# Changing a minibinder against a HEPN family nuclease

Target, a HEPN family nuclease: MEYKNFDIDFIERTLSIIQQYDELHLDNRKYEVTLMINSLLGIIVFPKEKNISYIPNDKINESLNESIGLTQSDINPKIKTVKELINKLRNSISHFDFETKSNTITSEIEKIIFYDKNIYVADFHIKELKLFIEYIASNTINNIKLYK

Starting binder: HPLSPEEQERERRKKREIDRLLEEHNRLSNRLAALLRRVRDGRGNERVFRRMEEIQDQMARVLARMARVQEQ

The predicted pose of the binder on its target:
């Protein structure tokens, strides 16, 4: 057995959990950040250990960023494709090589900055990290459905 | 427009229960992440995947309970 669509089911449940969490309108940025980071990890490494082959390989440019909704986030310009970005994010998250940055006025966590072996990868505004997760998840699901 | 003493106590109880459930949800999320790291390291198997599914089910149930508490 492969997992009888377990990979699609796991990713869909991940998105459902994010949506459920959002609907509660909880006021805890630390736990929200934890959920987003762990959700991203689950989308890019589960269910096949090497799910990277189904991850979109779009070129990173202004058109892609606009279509996802990335307006307050930044990606290291040396990273040219989404697949390359995901590889570096996987390493970053797996080795806890990221930090949070708070808004200087409100003191609330506003951005997450990712590094891979101390080399800058990307910074995501928290709201935009959710949009990025949704983009990766939906495209990965589509690719799995096309090739299974 | 202040709440009555009884309404204030109800809201405090709801907040404490939400905080407790949120802490449980966060703990489950971190346990799931630990299993995901095992999968990344090539140590995934059917038992690990079943456990991950069970944790996701638990997380969803905790969130559902939070929703019911908010409606009290």
């Amino acid at each position: 057995m492969e997992y009888k669509n377990f990979d699609i089911d796991f990713i869909e449940r991940t998105l459902s959990i994010i949506q459920q969490y959002d609907e509660l309108h909880l006021d805890n940025r630390k736990y929200e950040v934890t959920l987003m980071i762990n959700s991203l990890l689950g989308i890019i490494v589960f269910p096949k250990e090497k799910n990277i082959s189904y991850i979109p390989n779009d070129k990173i440019n202004e058109s892609l960023n606009e279509s996802i909704g990335l307006t307050q986030s930044d990606i290291n310009p040396k990273i040219k494709t989404v697949k390359e970005l995901i590889n570096k994010l996987r390493n970053s998250i797996s080795h806890f090589d990221f930090e949070t940055k708070s808004n200087t006025i409100t003191s609330e966590i506003e951005k997450i900055i990712f590094y891979d072996k101390n080399i800058y990868v990307a910074d995501f505004h928290i709201k935009e990290l959710k949009l990025f997760i949704e983009y990766i998840a939906s495209n990965t699901i589509n690719n799995i459905k096309l090739y299974k | 427009h202040p709440l009555s003493p009884e309404e204030q106590e109800r809201e405090r109880r709801k907040k404490r229960e939400i905080d407790r459930l949120l802490e449980e949800h966060n703990r489950l999320s971190n346990r799931l992440a630990a299993l995901l790291r095992r999968v990344r390291d090539g140590r995934g198997n059917e038992r690990v995947f079943r456990r991950m599914e069970e944790i996701q089910d638990q997380m969803a149930r905790v969130l559902a309970r939070m929703a019911r508490v908010q409606e009290q």

All structures and outcomes here are computed predictions, with no experiment behind them.

## Design 1

The binder changes were L36→Q, R37→I and M52→D. L36 had rested on target F10, L41, G42, V45 and F46, M52 on F10 and F46, and R37 had hydrogen-bonded to the target backbone at I93 and S94. The design came out far behind the starting baseline in the prediction. No reliable pose emerged, probably in part because polar groups now faced a hydrophobic patch.

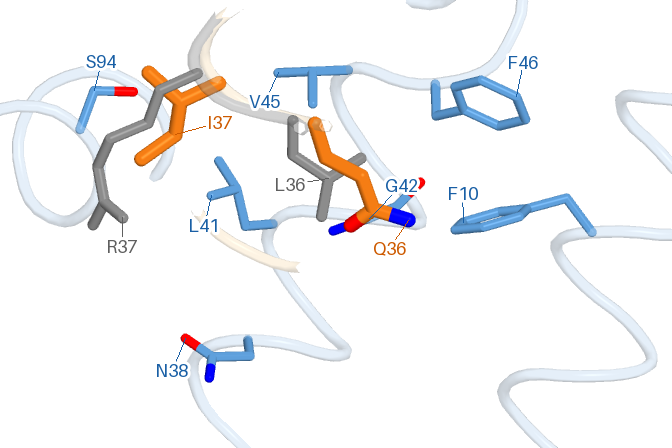
L36→Q and R37→I on the earlier pose near target F10, L41 and S94, with old side chains gray, new ones orange and target residues blue. In every panel, a dashed line is a polar contact in that particular model; some don't hold up in repeat predictions, and the text doesn't count them.

## Design 2

E53→Q, A60→L and A67→I altered the second helix. E53 had touched target F6 and R13, the A60 backbone had bonded to target Q20, and A67 had grazed target L24. This also fell far behind. The binder could not be placed with confidence, leaving the cause unclear.

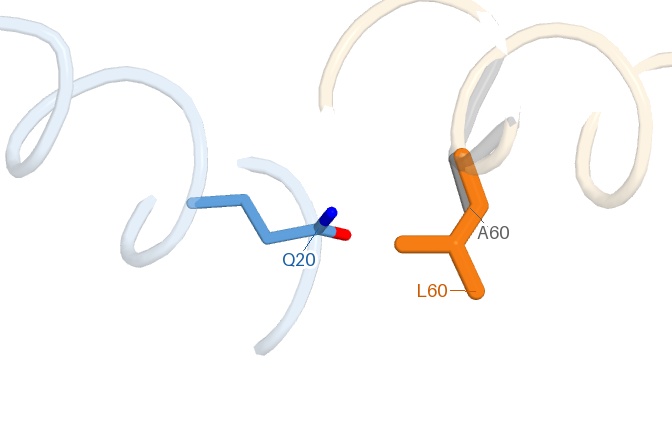
A60→L on the earlier pose, beside target Q20.

## Design 3

Next came S29→D, F49→Y and, again, E53→Q. S29 had hydrogen-bonded to target N38, while F49 had sat against target Y3, F6 and F46. The prediction put this design far ahead, and it became the baseline. D29 kept a bond to target N38 and added one to the L35 backbone. Y49 stayed on target Y3 and F6, and Q53 bonded to target D9 and R13. Better hydrogen bonding and less repulsion from D9 may both have helped, though no change was isolated.

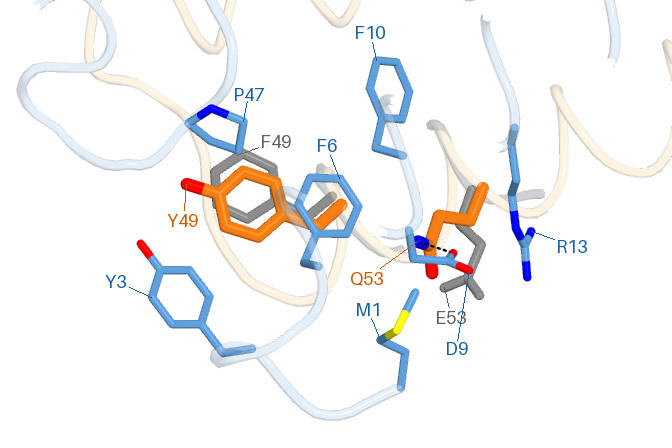
F49→Y and E53→Q near target Y3, F6, D9 and R13.

## Design 4

This design combined E23→D, L36→F and D57→N. E23 had brushed target Y31, L36 had occupied the hydrophobic patch, and D57 had formed a salt bridge with target R13. It finished far behind. D23 paired with target K30, but N57 held only a hydrogen bond to R13, and F36 lacked the contact with target V45. The ring may have fitted poorly, or the lost charge pair mattered.

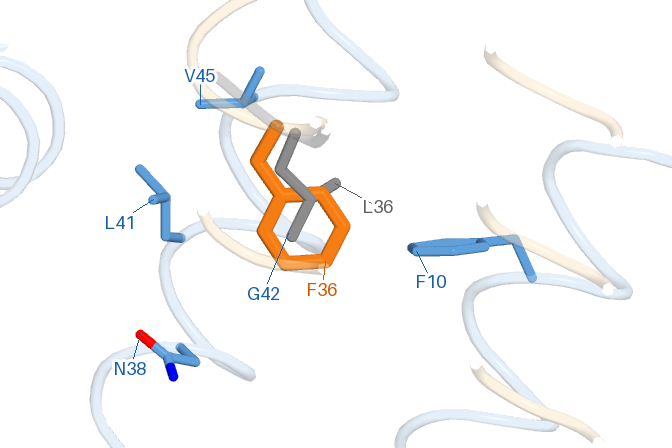
L36→F among target F10, L41, G42 and V45.

## Design 5

Y49→N, Q56→N and M66→F followed. Y49 had contacted target Y3 and F6, M66 had touched target L24, and Q56 had bonded to target T14 and the F10 backbone. The result was far behind, without a dependable pose. Asparagine was perhaps too short to replace either the ring or glutamine's bonds.

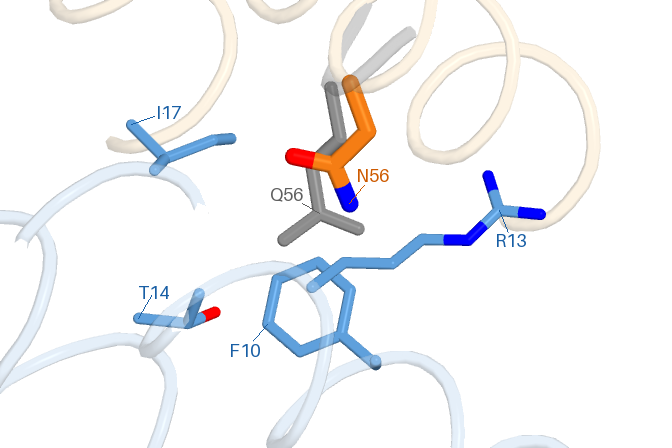
Q56→N on the earlier pose, near target F10 and T14.

## Design 6

L36→A alone trimmed the side chain lying against target F10, L41, G42 and V45. It came out ahead and was carried forward. A36 touched only target L41, but binder N30, R37 and R40 gained hydrogen bonds to target N38, S94 and N91, respectively. The smaller residue may have let the first helix settle more comfortably.

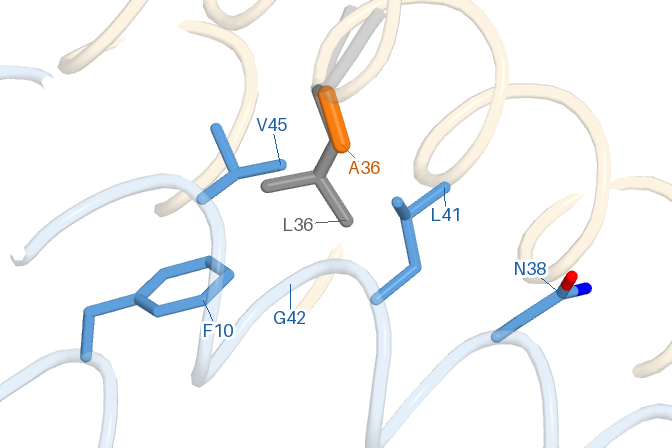
L36→A facing target F10, L41 and V45.

## Design 7

The changes were D29→F, M52→I and A60→N. D29 had bonded to target L35 and N38, M52 had met target F10 and F46, and A60 had bonded to target Q20. The design landed far behind. I52 kept the same partners and N60 bonded to target S16 and Q20, but F29 merely leaned on target T34, I37 and N38. Losing aspartate's hydrogen bonds was a plausible cost.

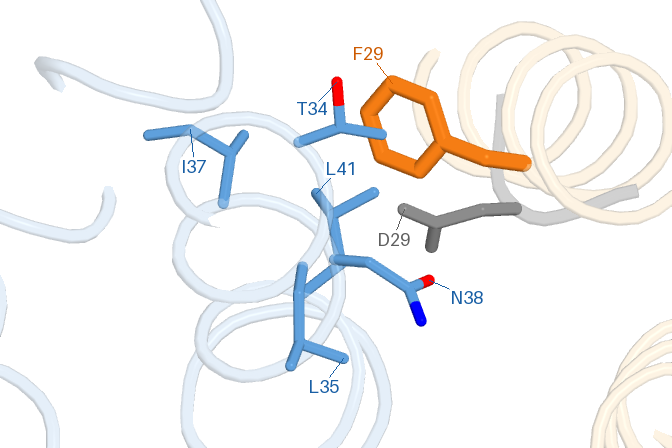
D29→F near target T34, L35, I37 and N38.

## Design 8

A60→L returned by itself, where the binder backbone had bonded to target Q20. It came out far behind in the prediction. No trustworthy pose remained, suggesting that this baseline had trouble accommodating leucine there.

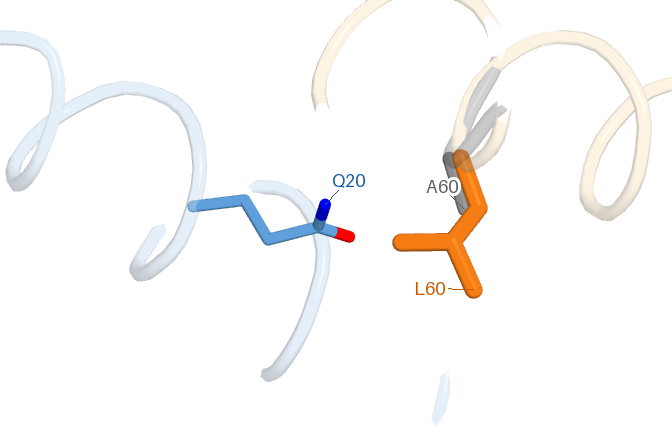
A60→L overlaid on the earlier pose at target Q20.

## Design 9

E6→A removed a charge early in the first helix, from a residue with no lasting target contact. The design came out about level, and the baseline stood. A6 likewise found no steady partner, which probably explains the indifference.

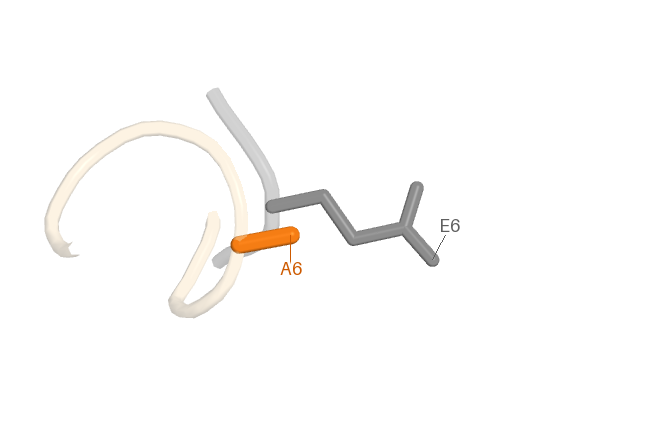
E6→A, with no target residue close enough to draw.

## Design 10

A36→V, Q56→D and Q70→E came together. A36 had touched target L41, Q56 had bonded to target F10 and T14, and Q70 to the target L24 backbone. This ended far behind. The binder shifted, putting V36 by target Q20 and L24, D56 by N38, and E70 near the like-charged target E49. The new carboxylates could not donate hydrogen bonds as the amides had, which may have disfavored the original pose.

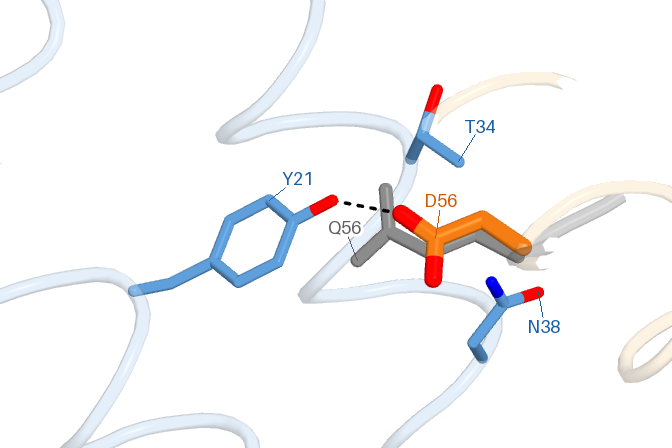
Q56→D near target Y21, T34 and N38, with the old binder laid onto the new pose.

## Design 11

H25→F, A33→G and R40→A altered the first helix. H25 had touched target L35, and A33 target N38. R40 had contacted target V45 and bonded to N91, but lay close to the positive target R90. The design moved ahead and became the baseline. F25 spread across target I17, Y21 and L35, while G33 and A40 hardly reached the target. Fuller hydrophobic packing and relief of repulsion were both likely contributors.

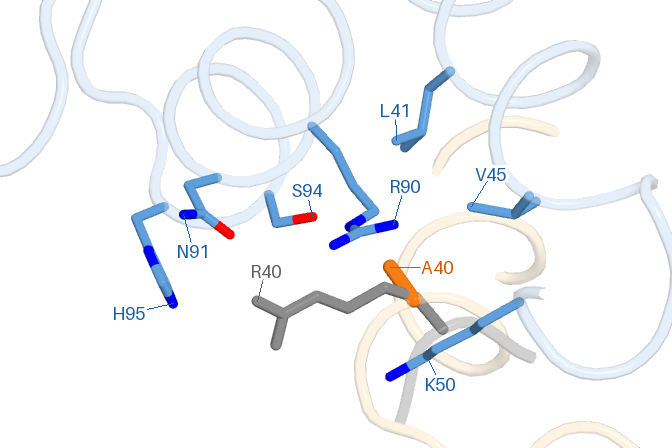
R40→A near target V45, R90 and N91.

## Design 12

Next were R37→E, E46→G and M52→R. R37 had bonded to the target I93 backbone and rested on S94 and F96, E46 had skimmed target Y3, and M52 had covered target F10 and F46. The prediction left this far behind, with no convincing pose. Reversing one charge and putting another against hydrophobic rings could each have hurt, as could glycine in a helix.

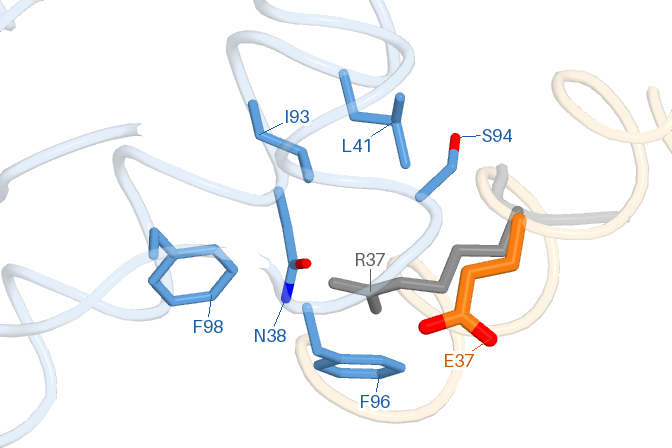
R37→E on the earlier pose, near target I93, S94 and F96.

## Design 13

E46→F, M52→F and Q56→I replaced residues that had, respectively, grazed target Y3, touched target F10 and F46, and bonded to target F10 and T14. The design came out behind. Binder F46 found no steady partner, and F52 added target G42. I56 lay against target R13, T14 and I17 without glutamine's hydrogen bonds, a loss that packing apparently did not repay.

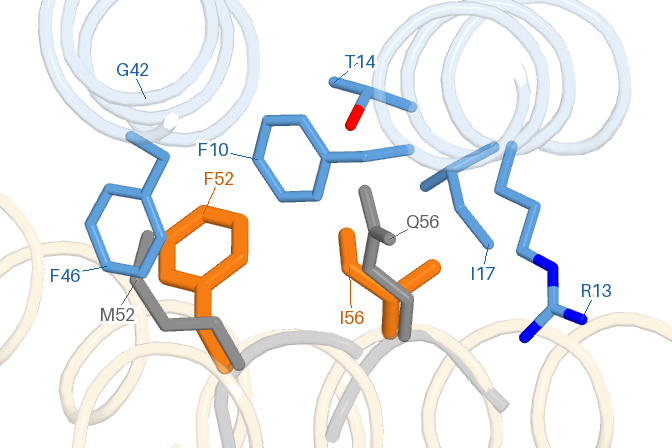
Q56→I and M52→F near target F10, T14, I17 and F46.

## Design 14

This design carried A36→I, Q53→S and A60→L. A36 had contacted target L41, Q53 target F6 and R13, and A60 target Q20. It ran roughly even with the baseline and was not kept. I36 added target F10, N38 and G42, S53 largely withdrew, and L60 settled on target S16 and I17. Added packing may have offset the loss, and tolerance of L60 seemed to depend on the surrounding sequence.

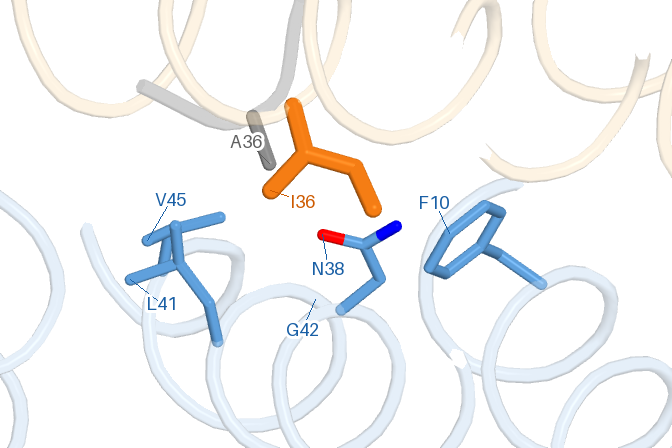
A36→I among target F10, N38, L41 and G42.

## Design 15

D29→Y alone replaced the residue that had touched target T34 and bonded to N38 and the L35 backbone. It dropped far behind. Y29 retained contact with target T34 and L35 and its own backbone bond to N38, but lost the side-chain bonds. As with phenylalanine, a ring seemed a poor substitute for a compact polar group.

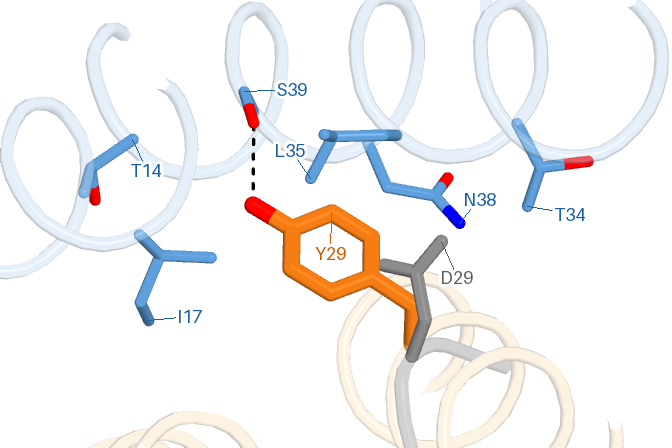
D29→Y near target T34, L35 and N38.

## Design 16

The changes were F25→Y, N26→L and Y49→R. F25 had spanned target I17, Y21 and L35, N26 had touched target Y31, and Y49 target F6 and F46. This came out behind. Y25 kept only target Y21, L26 added target T34, and R49 bonded to the target F46 backbone but approached the positive K48. Reduced packing and repulsion were plausible causes.

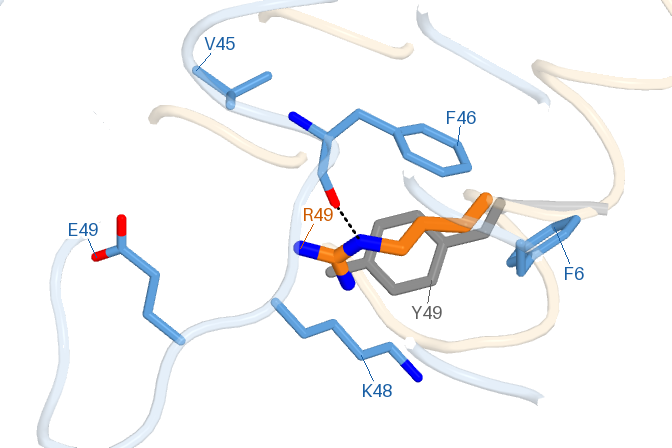
Y49→R near target F6, F46 and K48.

## What the predictions favor

Design 11 was best overall, far ahead of the start in the prediction, and carried H25→F, S29→D, A33→G, L36→A, R40→A, F49→Y and E53→Q.

Final binder: HPLSPEEQERERRKKREIDRLLEEFNRLDNRLGALARRVADGRGNERVYRRMQEIQDQMARVLARMARVQEQ

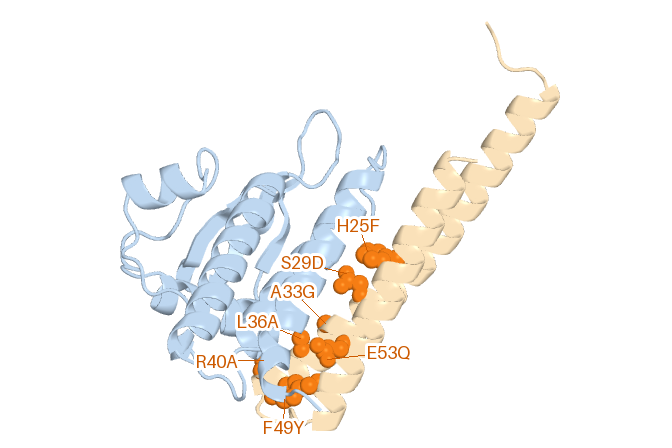
The final complex, with the target pale blue, the binder pale orange and side chains that differ from the start as orange spheres.

The predictions favor two polar anchors on the binder: a compact D29 bonding to target L35 and N38, and, on evidence from combined changes, Q56 reaching target F10 and T14. Around them they favor hydrophobic or aromatic side chains, with F25 against target I17, Y21 and L35, and Y49 and M52 against target F6, F10 and F46. The best design also retains R37 at the target I93 backbone and D57 opposite target R13.

At binder position 36, alanine is preferred to leucine, although isoleucine was tolerated in one combination. Alanine is also the safer choice at 60. The predictions argue against rings at 29 and, more tentatively, against charges at 52 and positive residues beside target R90 or K48.